Interviewer: Which surface of the target does this nanobody cover?

Designer: Several helices and a neighbouring loop on a DUF4240 domain-containing protein from Mycobacteriaceae. Every structure and every effect on binding here is computed, not measured.

Interviewer: The target sequence is: MTSPIEPPDESKYQRELGRIIGRYTGGVRTARVYATEFIRWRSTEIDAGSALSDLLAVRDLFTDIDDYCPDYIPEPWDPMWISETEMRQRLMNDRIPALEDLFGEDFIEAHSPDADYLAKCEELARRVDIALVSYSTGRIDGDIFVADIYAIQDDGDRWQVFHELLDTAYSDAAALEMGSPDIGSDSYGRDARLLAAQRAQTLESAFGLTAD

The starting nanobody is: QVQLQESGGGLVQAGGSLRLSCAASGRPNRILITGWYRQAPGKEREFVATITWGGGTDYADSVKGRFTISRDNAKNTVYLQMNSLKPEDTAVYYCAASKFLFPDLRGRDSGLYPYWGQGTQVTVSS

Predicted complex (target, then binder):
């Protein structure tokens, strides 16, 4: 005798949504990772037959993420796009209150980085800085730079450690590989190396690093 | 806020060709990656091909050399040219799109796409 099909456990999906939001507001996820976790959650929740994504407050979250334009896609600016700052403001001022009204004041599960998280962040930052400096000074070419950054990103993803300055470097590497109009391939490779130098300086200042 | 519509499916004999289209409407600005997926009856959904805004492409091994993904930005349309079709290519084909770069640039994880078309049936007869 096969087990009966159970209805979807909406409380499970509700709790996970509260965790996704709490990780972002707590600073242990970047906007890119938050958007990714939300999209996967939404896909999974819909496939399971849960109705949480039909709620207006949840649809508003999706609309904000849909309207969000990452900083690495600058022009032409569409007036319907919102920055990360605006997305976060909407989340804090409008969306979280509406969700807490629906799901309770303890809906958001608080998260913050601990010492191990910060130590891993610094390790990843040092490795990114080495790659940025090496590329900016001509020690390595773009193919090696992209490969090095992807390996660092994979490690950060495996350990679930993220930082906005690391995600900026990851996005720059992706754009370089893809021939982005903003960074481009070798058609304006000098500008990409200058950008990498600027990124390295910012990262070094933020993490207290010294370049090799 | 983006709608995707597939077209171009149908019945074709083995060895034949079809061209699928995925037209984006609504607010399709800055779609960074579009993918094709397929699902045969009784099987799991399977990655077919992706194309990024920079023109980078990736293909499943089972279709490499036979299928070509391409893009017409003026029409906000992505195409899948399918040549040398086999009976095992029979499936419903779906396009999917995202405005975000994912952890890998290949876009093979269907769970990360927020926008999906309704699907178009491709049937390849012996």
């Amino acid at each position: 005798m096969t087990s009966p099909i159970e209805p979807p456990d909406e409380s499970k999906y509700q709790r996970e949504l509260g965790r996704i939001i709490g990780r972002y507001t707590g600073g242990v996820r970047t906007a890119r990772v938050y958007a990714t976790e939300f999209i996967r959650w939404r896909s999974t929740e819909i496939d399971a037959g849960s109705a949480l994504s039909d709620l207006l407050a949840v649809r508003d979250l999706f609309t904000d993420i849909d309207d969000y334009c990452p900083d690495y896609i600058p022009e032409p600016w569409d007036p319907m796009w919102i920055s990360e700052t605006e997305m976060r403001q909407r989340l804090m001022n409008d969306r979280i209150p509406a969700l807490e009204d629906l799901f309770g004041e303890d809906f958001i599960e608080a998260h913050s980085p601990d010492a191990d998280y910060l130590a891993k962040c610094e390790e990843l930052a040092r490795r990114v800085d080495i790659a940025l400096v090496s590329y900016s000074t001509g020690r390595i070419d773009g193919d090696i730079f992209v490969a090095d950054i992807y390996a660092i990103q994979d490690d950060g993803d495996r350990w679930q450690v993220f930082h906005e300055l690391l995600d900026t470097a990851y996005s720059d590497a992706a754009a370089l590989e893809m021939g982005s109009p903003d960074i481009g391939s070798d058609s304006y490779g000098r500008d990409a190396r200058l950008l990498a130098a600027q990124r390295a300086q910012t990262l070094e200042s933020a993490f207290g690093l010294t370049a090799d | 806020q983006v709608q995707l519509q597939e077209s171009g499916g149908g019945l074709v004999q083995a060895g034949g060709s079809l061209r699928l289209s995925c037209a984006a409407s609504g607010r399709p600005n800055r779609i960074l990656i579009t993918g094709w997926y397929r699902q045969a009856p009784g099987k799991e959904r399977e990655f077919v091909a992706t194309i990024t805004w920079g023109g980078g492409t990736d293909y499943a091994d089972s279709v490499k050399g036979r299928f070509t993904i391409s893009r017409d930005n003026a029409k906000n349309t992505v195409y899948l040219q399918m040549n040398s079709l086999k009976p095992e290519d029979t499936a419903v084909y779906y396009c999917a799109a995202s405005k975000f770069l994912f952890p890998d640039l290949r876009g093979r994880d269907s769970g990360l796409y927020p926008y999906w078309g309704q699907g178009t049936q491709v049937t390849v007869s012996s």

Numbering is sequential along each chain, with no antibody scheme. The first round is Ile33→Leu/Trp53→Arg. In the binder, CDR1's Ile33 has no steady contact, while CDR2's Trp53 rests on target Pro181. Is this an improvement?

Designer: Yes, a predicted improvement, and it becomes the parent sequence. Leu33 has no steady contact either, but Arg53 lies against target Trp77. Binder Asn29 gains a backbone hydrogen bond to that tryptophan, and binder Arg30 gains salt bridges to target Asp67 and Asp78. Better engagement of this loop may explain it, though neither mutation is isolated.

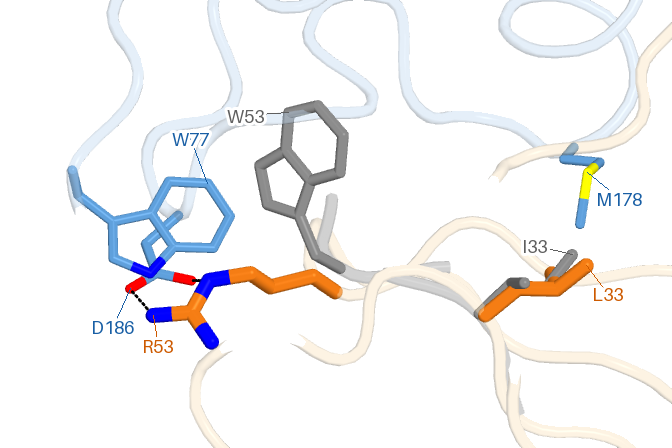
Ile33→Leu/Trp53→Arg, with the old binder laid onto the new pose, shows old side chains in gray, new ones in orange and target Trp77, Met178 and Asp186 in blue. In every panel, a dashed line is a polar contact in that particular model; the text follows the consensus of the predictions, so the two can differ.

Interviewer: Next is Arg27→Phe/Pro103→Gln. Arg27 in CDR1 grazes target Asp78 and Met80, and Pro103 in CDR3 meets target Arg32. Does this represent better binding?

Designer: No, a large predicted regression. No reliable pose emerges, so contacts cannot explain it.

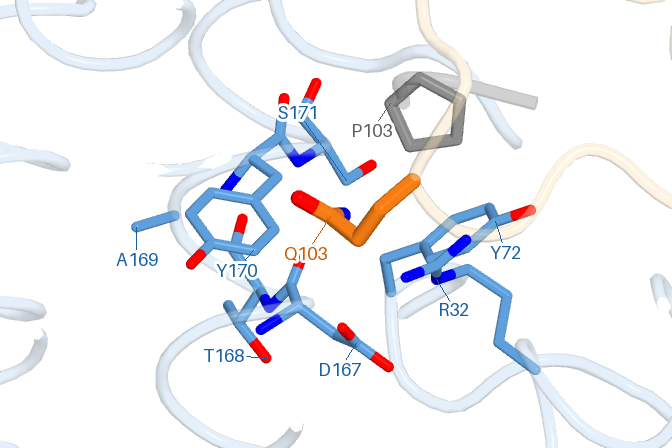
Pro103→Gln is overlaid on the earlier pose, with target Arg32, Tyr72 and Asp167 through Ser171.

Interviewer: Take Phe100→Val/Pro114→Val, both in CDR3. Phe100 nestles among target Ala35, Ile39, Ile65, Tyr68 and Pro70, and Pro114 touches target Phe62. Would this outcompete the parent sequence?

Designer: No, it is expected to lose badly, and it cannot be placed with confidence. Valine may be too small for the phenylalanine's hydrophobic pocket, but either mutation could be responsible.

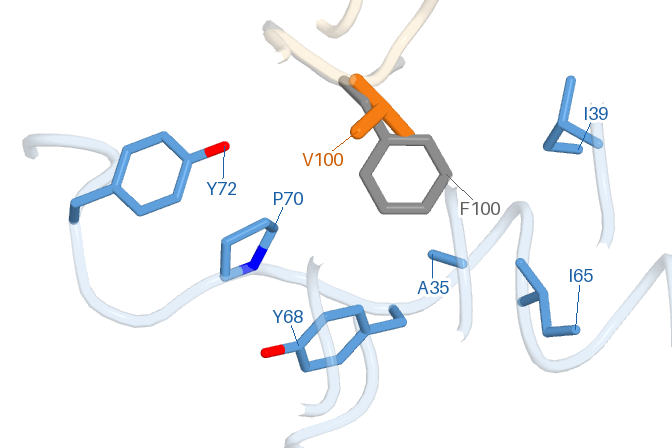
Phe100→Val is shown among target Ala35, Ile39, Ile65, Tyr68, Pro70 and Tyr72.

Interviewer: In CDR3, Leu101 touches target Tyr72 and makes a backbone hydrogen bond to it, while Tyr115 lies against target Asp66 and hydrogen-bonds to it. Is Leu101→Met/Tyr115→Asn bad news?

Designer: Yes, very bad news in the prediction. Asparagine may fall short of that aspartate, but without a trustworthy pose this is a guess.

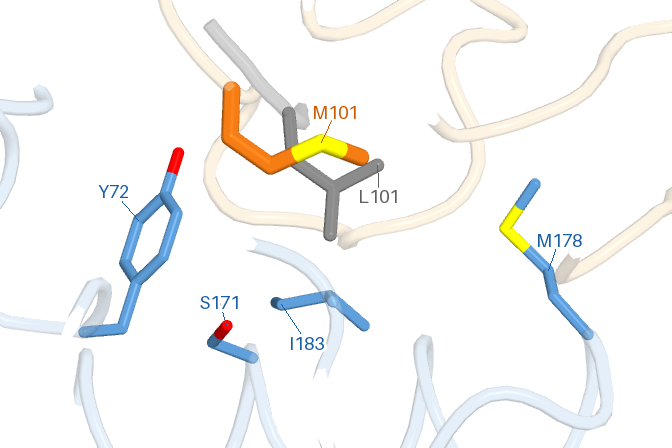
Leu101→Met is overlaid on the earlier pose, with target Tyr72, Ser171, Met178 and Ile183.

Interviewer: Arg106→Lys changes a CDR3 residue with no steady contact. Does it improve on the parent sequence?

Designer: No, it is predicted to be on par, so arginine stays. Lysine forms a salt bridge with target Glu177, which perhaps only repays the cost of stripping water from both charges.

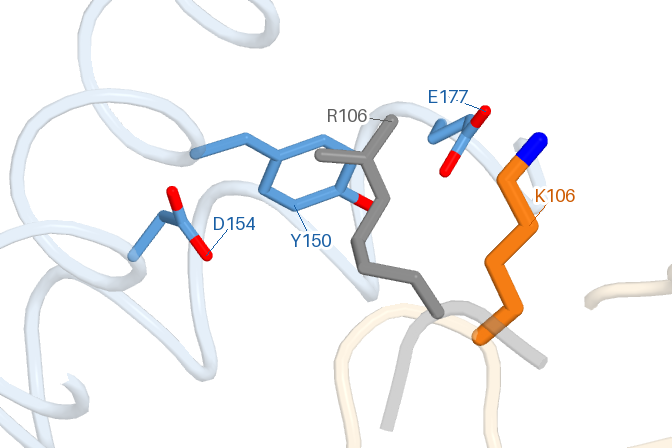
Arg106→Lys appears with target Tyr150, Asp154 and Glu177.

Interviewer: Gly111 in CDR3 only brushes target Ile39, Arg40 and Ser43. Does Gly111→Arg represent an improvement?

Designer: Yes, modelled binding improves, and the mutation carries forward. Arg111 lies along target Arg40 and makes a backbone hydrogen bond to Ser43. That apparently outweighs the nearby like charge and binder Phe100 losing touch with target Ile39.

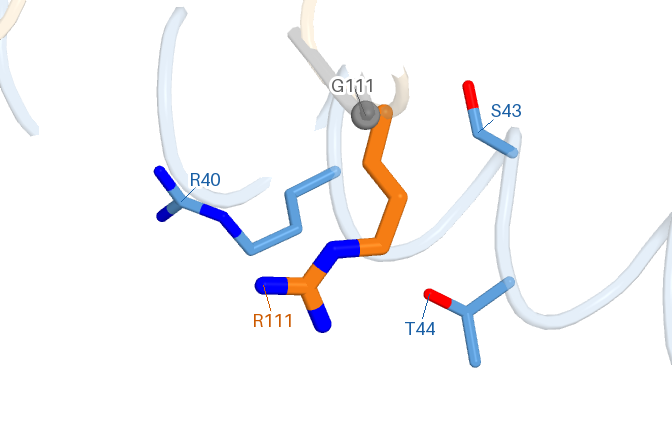
Gly111→Arg appears with target Arg40, Ser43 and Thr44.

Interviewer: Now Thr50→Tyr/Pro103→His/Leu112→Thr. Thr50 in CDR2 has no steady partner, Pro103 meets target Arg32, and Leu112 in CDR3 covers target Thr36 and Arg40. Would this outcompete the parent sequence?

Designer: No, it is predicted to lose. Tyr50 reaches target Met178 and His103 meets target Val33 and Gln153, but Thr112 only skims target Ile39 and Arg40. Losing leucine's packing may cost more than the additions return.

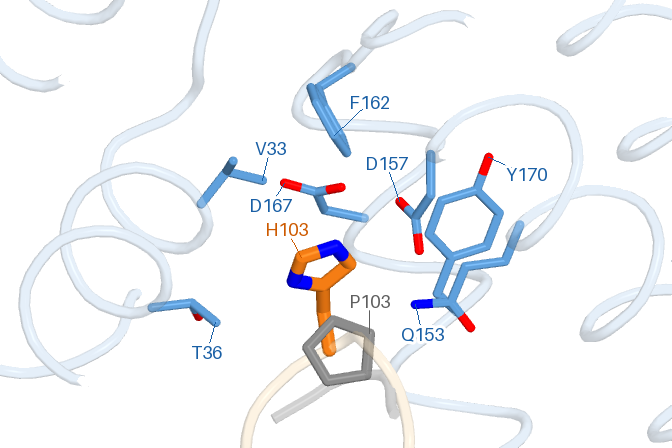
Pro103→His is shown with target residues including Val33, Thr36, Gln153 and Asp157.

Interviewer: Binder Asn29 has its backbone hydrogen bond to target Trp77, and Pro114 still touches target Phe62. Is Asn29→Glu/Pro114→Gln bad news?

Designer: Yes, computed binding is far worse. Glu29 sits near target Asp78, Gln114 contacts target Ile39, and binder Lys99 trades its salt bridge with target Asp66 for hydrogen bonds to the target backbone. Repulsion from the acidic loop is a plausible contributor.

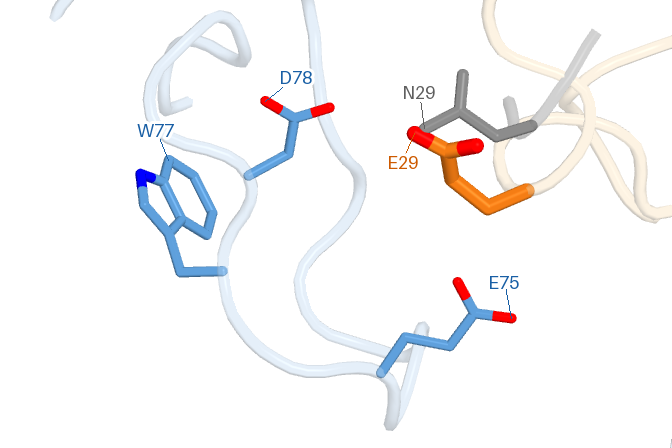
Asn29→Glu appears with target Glu75, Trp77 and Asp78.

Interviewer: Consider Gly56→Arg/Asp104→Pro/Pro114→Ala. Gly56 in CDR2 grazes target Met178, Asp104 in CDR3 grazes target Gln153, and Pro114 rests on target Phe62. Is this an improvement?

Designer: Yes, a predicted improvement, and the new parent sequence. The pose shifts. Arg56 forms a salt bridge with target Glu177, Pro104 fits against target Tyr150 and Glu177, and Ala114 touches target Ile39 and Phe62. CDR1 loses contacts with target Trp77, but binder Arg27 pairs with target Asp67. Adding a positive charge and removing a negative one probably suits this acidic region, though no single mutation can take the credit.

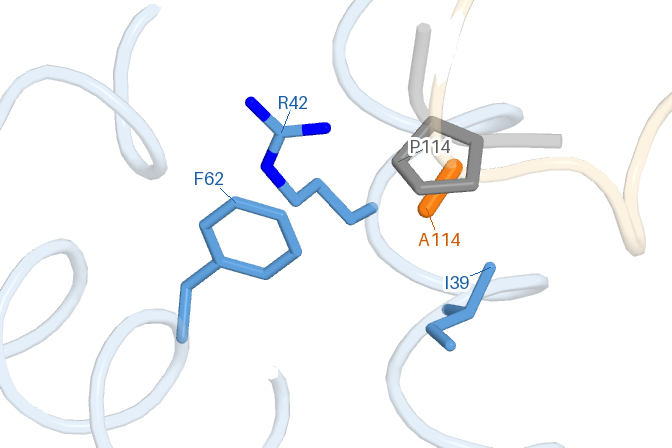
Pro114→Ala appears with target Ile39, Arg42 and Phe62.

Interviewer: Thr52 in CDR2 sits against target Met178. Does Thr52→Met represent better binding?

Designer: No, a predicted regression. Met52 contacts target Glu177 instead. Despite gains elsewhere, binder Phe100 and Tyr115 lose their packing against target Ile39 and Asp66, respectively. The longer side chain may nudge the binder out of its fit.

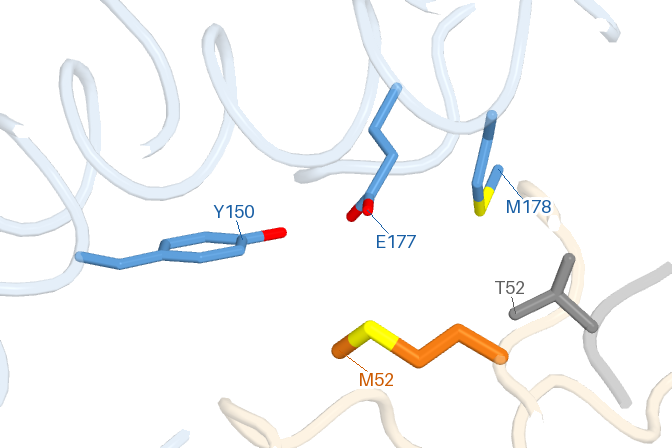
Thr52→Met is shown with target Tyr150, Glu177 and Met178.

Interviewer: With Thr52 still on target Met178, and Ala114 on target Ile39 and Phe62, would Thr52→Ile/Ala114→Trp outcompete the parent sequence?

Designer: No, it is expected to lose heavily. Ile52 touches target Met178 and Ser180, and Trp114 spreads over target Ala35, Ile39, Phe62, Ile65 and Asp66, hydrogen-bonding to the last. Yet binder Phe100 loses target Ile39, and Arg111 loses its backbone bond to target Ser43. The extra bulk may displace useful neighbours.

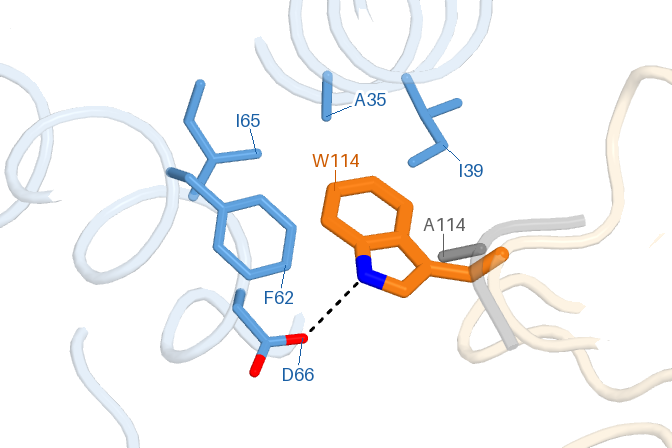
Ala114→Trp is shown among target Ala35, Ile39, Phe62, Ile65 and Asp66.

Interviewer: Next is Arg30→Lys/Arg111→Asp. Arg30 pairs with target Asp67 and Asp78, bonds to Asp66's backbone and rests on Trp81. Arg111 now lies along target Arg40, hydrogen-bonds to Ser43 and Thr44, and pairs with Asp47. Is this bad news?

Designer: Yes, predicted binding falls sharply. Lys30 keeps the backbone bond and tryptophan contact, but pairs with target Asp66 instead. Asp111 pairs with target Arg40 and bonds to Ser43, yet sits near Asp47. That repulsion and the lost arginine salt bridges may both matter.

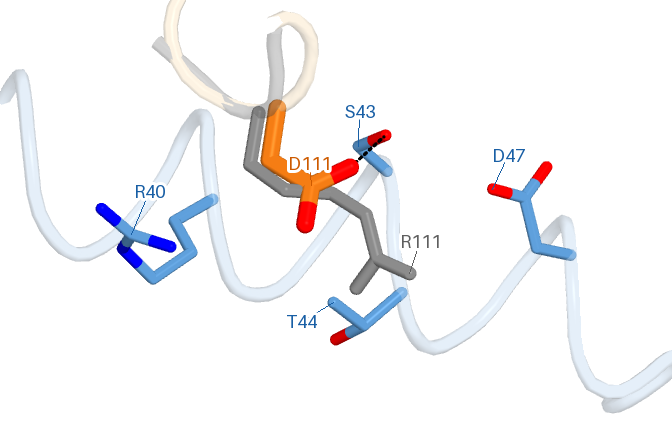
Arg111→Asp appears with target Arg40, Ser43, Thr44 and Asp47.

Interviewer: What about Pro103→Tyr/Arg111→Ser/Tyr115→His? Pro103 now touches target Tyr150, Arg111 has the same network, and Tyr115 holds target Asp66. Is it an improvement?

Designer: No, a large step backward in the prediction. Tyr103 still meets target Tyr150, Ser111 only hydrogen-bonds to target Arg40, and His115 bonds to target Asp66 without the packing. Binder Arg27 and Arg30 also lose salt bridges. The shorter side chains at 111 and 115 may loosen the wider interface.

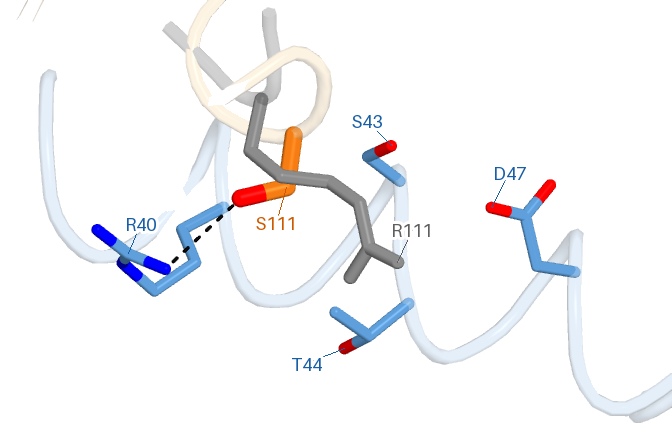
Arg111→Ser is shown with target Arg40, Ser43, Thr44 and Asp47.

Interviewer: Tyr115→Arg alone replaces the ring that lies against target Asp66 and hydrogen-bonds to it. Does that represent an improvement?

Designer: No, a computed regression. Arg115 makes a salt bridge with that aspartate, but the packing goes, as does binder Arg27's bridge to target Asp67. Charge pairing seems a poor substitute for tyrosine's fit here.

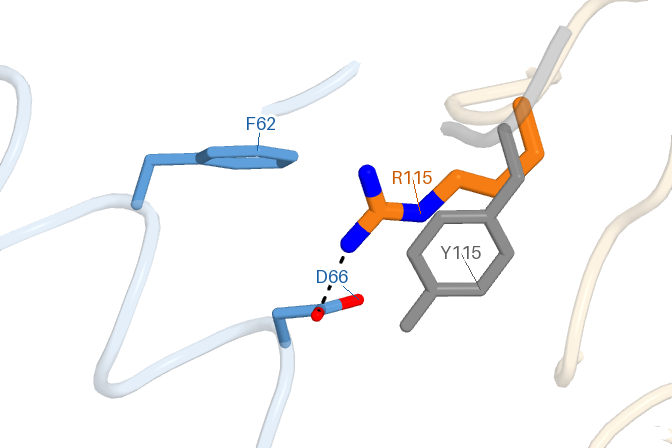
Tyr115→Arg appears with target Phe62 and Asp66.

Interviewer: Gly54 in CDR2 hardly reaches target Met178, and Phe102 in CDR3 leans on target Thr36. Would Gly54→Ala/Phe102→Ser outcompete the parent sequence?

Designer: No, it is predicted to lose by a wide margin. Ala54 still only grazes target Met178, and Ser102 has no steady contact. Losing the ring is a likely cause, though losing glycine's flexibility could also count.

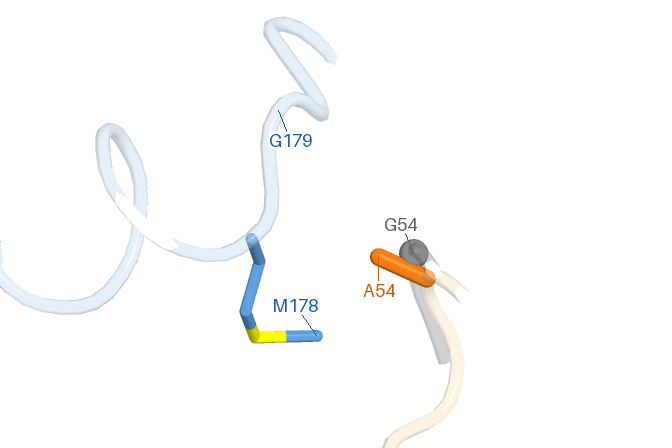
Gly54→Ala appears with target Met178 and Gly179.

Interviewer: Which design is best overall?

Designer: The one from round nine, carrying Ile33→Leu/Trp53→Arg/Gly56→Arg/Asp104→Pro/Gly111→Arg/Pro114→Ala. Its predicted binding is far better than the start's, with a confidently modelled interface. Its sequence is: QVQLQESGGGLVQAGGSLRLSCAASGRPNRILLTGWYRQAPGKEREFVATITRGGRTDYADSVKGRFTISRDNAKNTVYLQMNSLKPEDTAVYYCAASKFLFPPLRGRDSRLYAYWGQGTQVTVSS

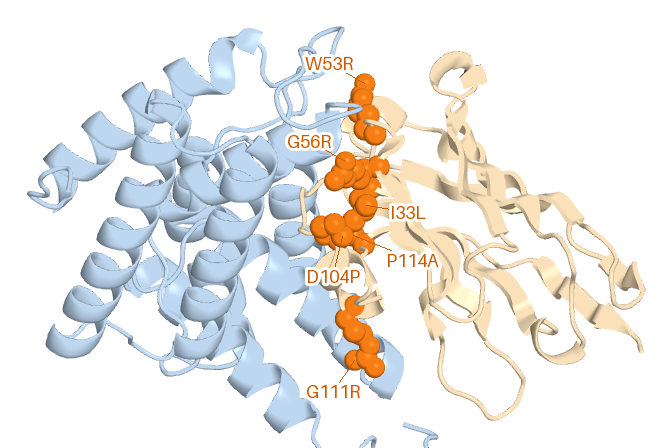
The whole final complex shows the target in pale blue and the binder in pale orange, with side chains that differ from the start as orange spheres.

Interviewer: So what does this target want from a binder?

Designer: The predictions favor a hydrophobic CDR3 core flanked by arginines. Binder Phe100 fits against target Ala35, Ile39 and Pro70, Leu101 against Ala174, Ala175 and Met178, and Phe102 against Thr36. Binder prolines 103 and 104 meet target Tyr150, and Leu112 covers target Arg40.

Around these, binder Arg27 and Arg30 pair with target Asp67 and Asp78, Arg56 with Glu177, Arg106 with Asp154 and Asp157, and Arg111 with Asp47. Binder Asp109 supplies the opposite charge for target Arg40.

Single mutations give the clearest evidence, favoring arginine over glycine at binder position 111, threonine over methionine at 52, and tyrosine over arginine at 115. Combined mutations suggest, less firmly, keeping 114 small, avoiding acids at 29 and 111, and not shrinking Phe100, Phe102 or Leu112. Added contacts or salt bridges do not by themselves ensure better predicted binding.